Engineer: This site on SigE, a Salmonella typhimurium chaperone, sets hydrophobic side chains among acidic ones. How does a binder cover the greasy surface while accommodating the charges?

The target is: MESLLNRLYDALGLDAPEDEPLLIIDDGIQVYFNESDHTLEMCCPFMPLPDDILTLQHFLRLNYTSAVTIGADADNTALVALYRLPQTSTEEEALTGFELFISNVKQLKEHYA

The starting 66-residue minibinder is: GPEMSPAEREKLLRALSRMVARAQPDLSPEEQAALIAERMKVIEEMHEAGYSLENYIIYIYLSFLN

Co-folded model of the target and the binder:
């Protein structure tokens, strides 16, 4: 039984990832995938981490309405967008989640980066 | 460079057909087939130009999101 990530790659017409799973989409959009027992996670750094408190508070407020989670990476170097799906998701749900994720990352980059 | 194998081509056609059906469900079967053929031609041209499979599949798929 293939993992959800492998099924997503197959639905995209791609061979399963051999190394760290990363898709490069347009200039400046890099989508990293992480799997756990229960979850497929999509992650994209989309801009440098701001040092302005008002800007950071704005992004925190965006989390109330955003379809993707906005956070800082572990090293405090970038804002990242995150989206998580249960491993029990269907291929169609994974494709929809991927589309939603890319669309939201593009909007974030267009408005703020 | 080497031509795309029949197996690779078939896999891409299946994925592209799925993407078109998802993105353009209101098109007739004939219109969907024409769109699939158009997009497959772009993929083949990118393959001849040396782009990786990831680049041209993702590029084509993203063209449906806007």
């Amino acid at each position: 039984m293939e993992s959800l990530l492998n099924r997503l790659y197959d639905a995209l017409g791609l061979d399963a990832p051999e190394d760290e799973p990363l898709l490069i989409i347009d200039d400046g959009i890099q989508v990293y995938f992480n799997e756990s027992d229960h979850t497929l996670e999509m992650c994209c750094p989309f801009m440098p981490l701001p040092d302005d408190i008002l800007t950071l508070q704005h992004f925190l407020r965006l989390n109330y309405t955003s379809a993707v989670t906005i956070g800082a990476d572990a090293d405090n170097t970038a804002l990242v967008a995150l989206y998580r799906l249960p491993q029990t998701s269907t291929e169609e749900e994974a494709l929809t989640g991927f589309e939603l994720f890319i669309s939201n990352v593009k909007q974030l980059k267009e408005h703020y980066a | 460079g080497p031509e795309m194998s029949p197996a690779e081509r078939e896999k891409l056609l299946r994925a592209l057909s799925r993407m078109v059906a998802r993105a353009q469900p209101d098109l007739s079967p004939e219109e969907q087939a024409a769109l699939i053929a158009e997009r497959m031609k772009v993929i083949e041209e990118m393959h001849e130009a040396g782009y990786s499979l990831e680049n041209y599949i993702i590029y084509i798929y993203l063209s449906f999101l806007n």

Analyst: It begins with helices 1 and 3 against the site. All structures and outcomes here are a structural model's predictions, plausible but unverified by measurement.

Engineer: Where does R39K, in binder helix 2, land relative to the start?

Analyst: About on par, as predicted. Neither arginine nor lysine makes lasting contact with the target, and the charge is conserved. The start remains the parent, the design we build on.

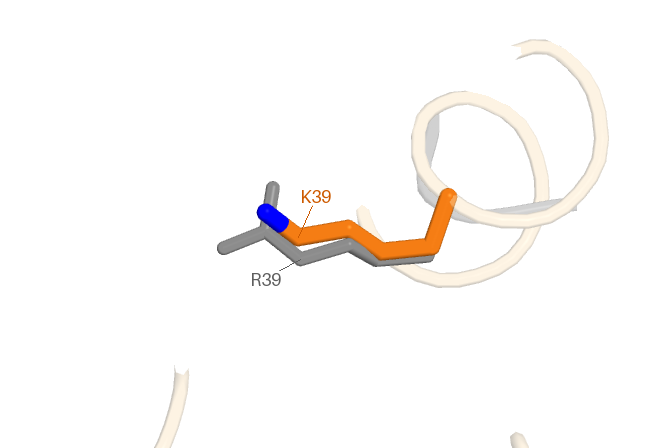
R39K, with no target residue near enough to draw; close-ups show old side chains gray, new ones orange and target residues blue. These views use one predicted model apiece and draw its polar contacts as dashes; the discussion ignores those that don't recur across predictions.

Engineer: How would A37E in helix 2, together with Y59N and L62V in helix 3, change engagement?

Analyst: They greatly strengthen predicted engagement, making this the parent. Tyr59 has no stable contact, whereas Asn59 meets target Ile25 and Asp26 and hydrogen-bonds to the Asp26 backbone. Val62 keeps leucine's contacts with target Ile25 and Ile102, and position 37 stays off the interface. The new bond may help, but this design cannot separate the three substitutions.

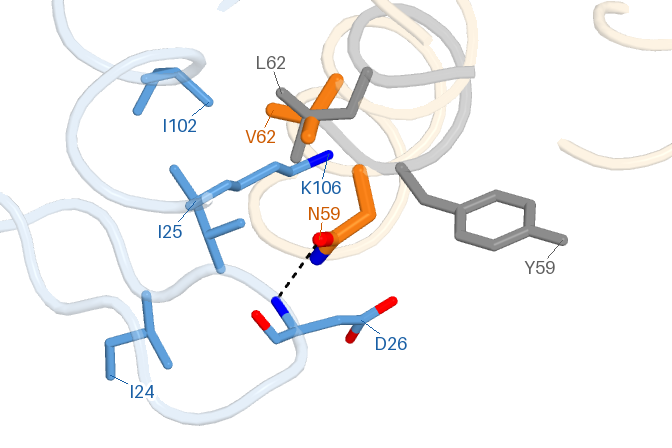
L62V and Y59N beside target Ile25, Asp26 and Ile102.

Engineer: Your verdict on R22F, in helix 1: tighter, looser or the same?

Analyst: Far looser, by prediction. Arg22 forms salt bridges with target Glu92 and Glu99, hydrogen-bonds to Thr96 and rests against Leu95. The phenylalanine design cannot be placed reliably, presumably because a nonpolar ring replaces none of those polar interactions. Arg22 stays.

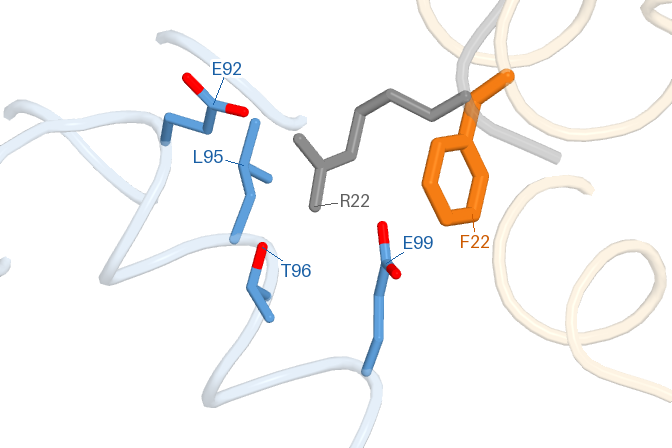
R22F with target Glu92, Leu95, Thr96 and Glu99.

Engineer: Where does E54Q, in helix 3, land against the parent?

Analyst: Slightly above it in the predictions, so it is carried forward. Glu54 lies against target Leu14 and Leu23. Gln54 contacts target Leu14 and Asp15, hydrogen-bonding to the latter's backbone. A neutral amide that can donate a hydrogen bond probably suits this acidic neighborhood better.

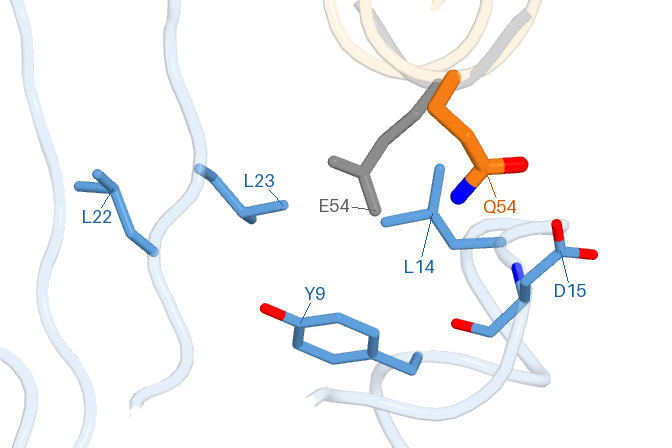
E54Q near target Leu14, Asp15 and Leu23.

Engineer: What would Q54M do to engagement?

Analyst: It is expected to weaken it, so Gln54 stays. Methionine only grazes target Leu14, Leu22 and Leu23, and the bond to the Asp15 backbone disappears. Binder Ile58 and Asn59 also lose contact with target Ile25. Such light hydrophobic contact seems a poor trade for the amide.

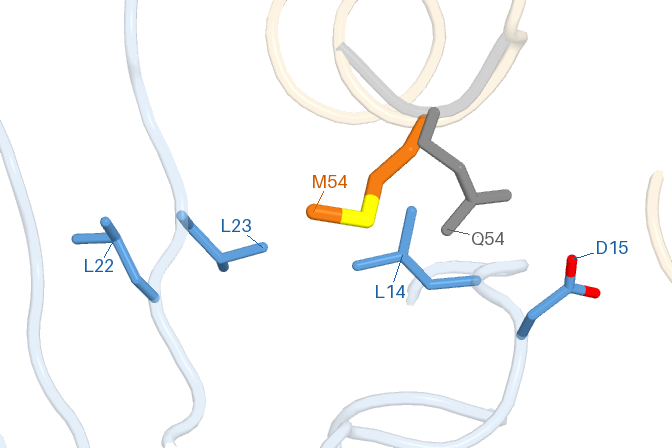
Q54M with target Leu14, Asp15, Leu22 and Leu23.

Engineer: Is binding tighter, looser or the same with I58Y, in helix 3?

Analyst: Looser, as modelled, and the parent stands. Ile58 nestles among target Leu12, Leu14, Leu23, Ile25 and Phe98. Tyrosine gives up Leu14 and Leu23, while binder Gln54, Asn59 and Tyr61 each lose some packing. Despite gains along helix 1, the larger ring appears to unsettle helix 3.

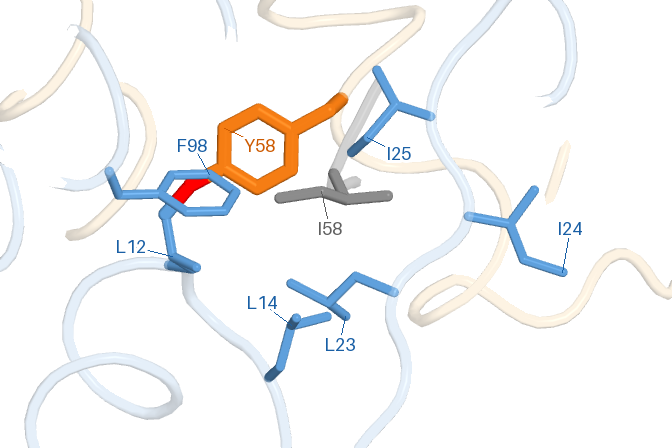
I58Y among target Leu12, Leu14, Leu23, Ile25 and Phe98.

Engineer: Where does the N59M design fall?

Analyst: Below the parent in predicted binding, so it is dropped. Met59 has no persistent target contact, giving up asparagine's packing and its bond to the target Asp26 backbone. Binder Gln54 also loses its bond to target Asp15.

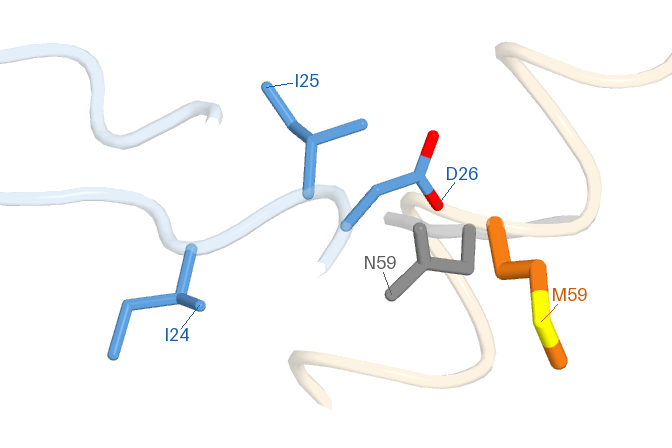
N59M beside target Ile24, Ile25 and Asp26.

Engineer: How would Y61K, in helix 3, affect engagement?

Analyst: Computed engagement weakens sharply, so Tyr61 stays. It lies against target Leu12, Leu95, Phe98 and Glu99, and hydrogen-bonds to Glu99. The lysine design has no trustworthy bound arrangement. I infer that a positive charge cannot compensate for the ring, even near a glutamate.

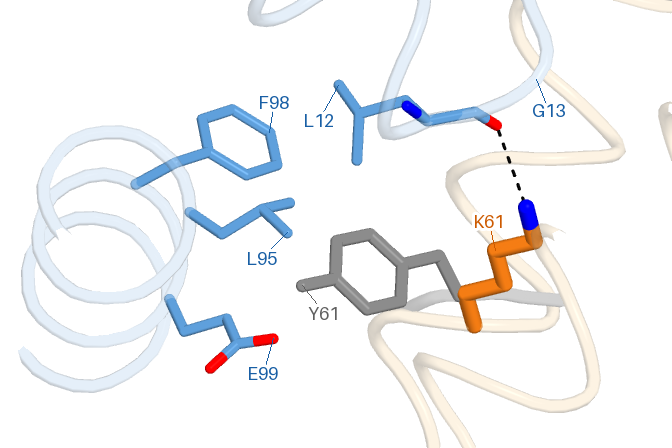
Y61K with target Leu12, Leu95, Phe98 and Glu99.

Engineer: And the verdict on N59A?

Analyst: Looser predicted binding, so Asn59 is kept. Alanine holds no contact with target Ile25 or Asp26, and binder Gln54 again lets go of target Asp15. Both small and long nonpolar replacements fall short, which points to the amide more than to size.

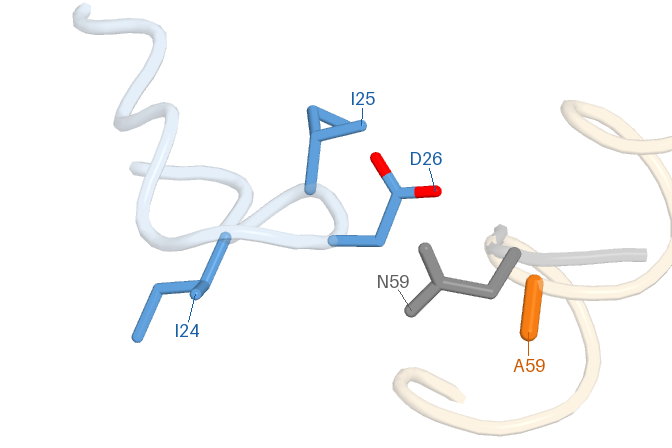
N59A beside target Ile24, Ile25 and Asp26.

Engineer: Where does L53A, in helix 3, land?

Analyst: Above the parent, by prediction, and it takes over. Neither leucine nor alanine steadily touches the target. Elsewhere, binder Asn59 gains a hydrogen bond to target Asp26, and the binder's Leu65 backbone gains one to target Lys106. The helix may settle differently, though the contacts don't show why.

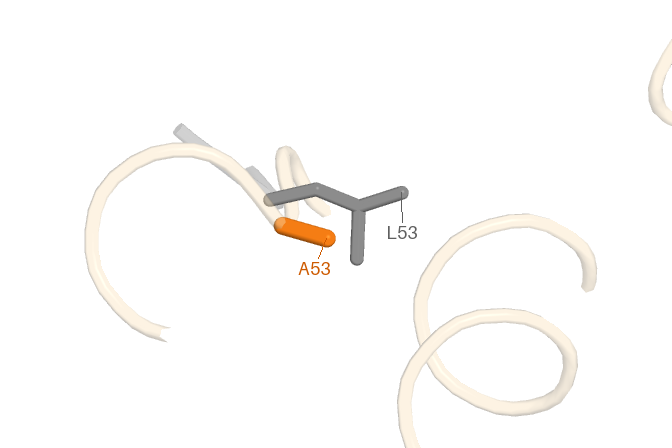
L53A, with no target residue close enough to draw.

Engineer: How would I58L change engagement?

Analyst: It slightly strengthens modelled engagement and is carried forward. Leu58 retains target Leu23, Ile25 and Phe98 but loses Leu12 and Leu14. Binder Gln54 gains a hydrogen bond to target Asp15, and binder Lys11 moves its salt bridge from target Asp10 to Asp15. The benefit may be indirect, since leucine's own contacts don't explain it.

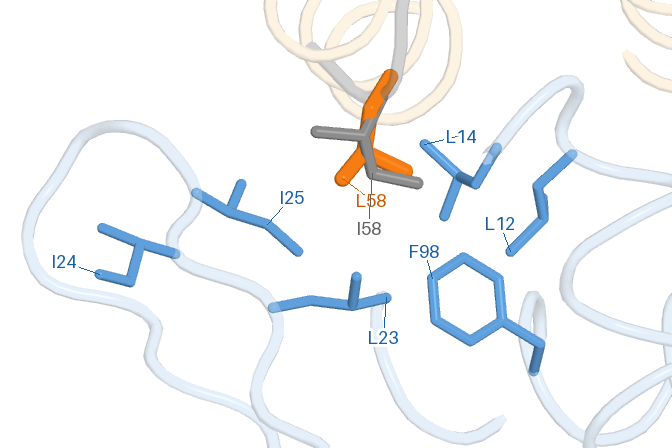
I58L among target Leu12, Leu14, Leu23, Ile25 and Phe98.

Engineer: R18I, in helix 1: tighter, looser or unchanged?

Analyst: Predicted to be looser, so Arg18 remains. Arginine pairs with target Glu91 and Glu92 while leaning on Leu95. Isoleucine merely brushes Glu91 and Leu95, and the missing salt bridges are the likely cost.

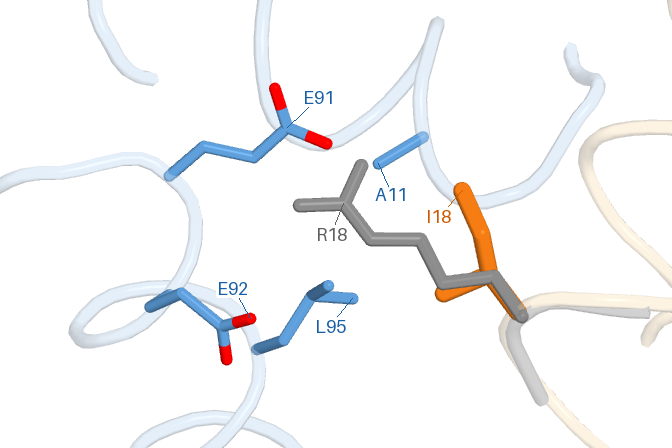
R18I near target Glu91, Glu92 and Leu95.

Engineer: Where does Y61I stand relative to the parent?

Analyst: Far below it in the predictions, and it is set aside. Ile61 only skims target Leu12 and Gly13, losing tyrosine's contact with Phe98 and bond to Glu99. Hydrophobicity alone appears insufficient, as charge was with lysine.

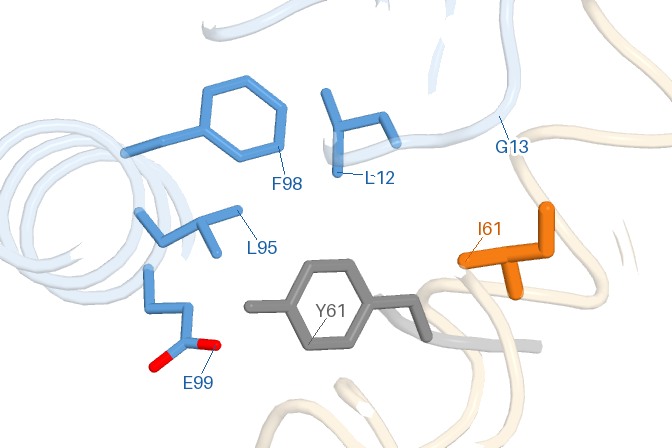
Y61I with target Leu12, Gly13, Phe98 and Glu99.

Engineer: What does N59R do to engagement?

Analyst: It greatly weakens predicted engagement, so the parent holds. Arg59 still touches target Asp26 and forms a salt bridge with it, but the backbone hydrogen bond is gone. Binder Leu58 also leaves target Ile25 and Phe98, picking up Leu14. The long side chain may buy its charge pair by displacing nearby packing.

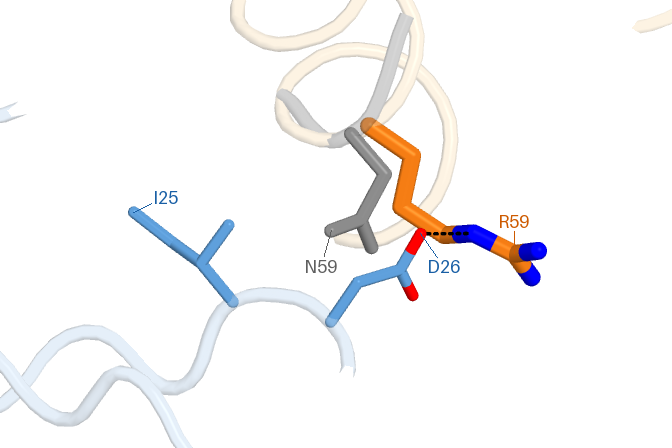
N59R beside target Ile25 and Asp26.

Engineer: Which design is best overall?

Analyst: The one carrying A37E, L53A, E54Q, I58L, Y59N and L62V. Its interface is confidently modelled, and it is predicted to bind far better than the start.

Its sequence is: GPEMSPAEREKLLRALSRMVARAQPDLSPEEQAALIEERMKVIEEMHEAGYSAQNYILNIYVSFLN

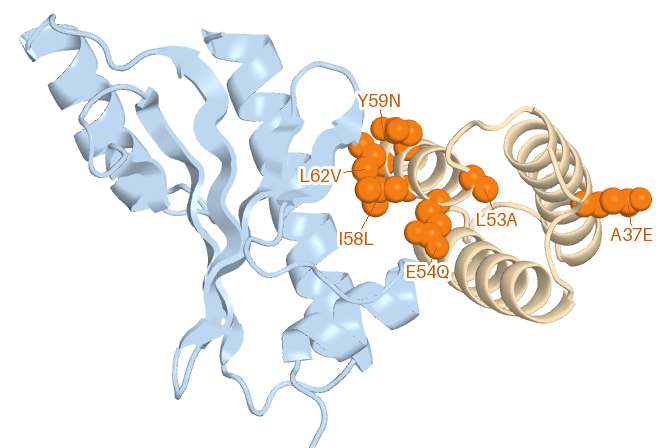
The final complex, with the target pale blue, the binder pale orange and side chains that differ from the start as orange spheres.

Engineer: So what does this target want from a binder?

Analyst: On helix 1, the predictions favor arginines at 18 and 22, facing target Glu91, Glu92 and Glu99. On helix 3, they favor an aliphatic residue at 58, leucine slightly over isoleucine, against target Leu23, Ile25 and Phe98. Tyrosine at 61 combines ring packing with a bond to target Glu99. Neutral amides at 54 and 59 reach the target backbone at Asp15 and Asp26. Alanine is preferred to leucine at 53. Binder Val62 covers target Ile25 and Ile102, though its separate contribution is unknown.

The predictions disfavor hydrophobic replacements for those arginines or amides, tyrosine at 58, lysine or isoleucine at 61, and arginine at 59, even with an acidic partner within reach.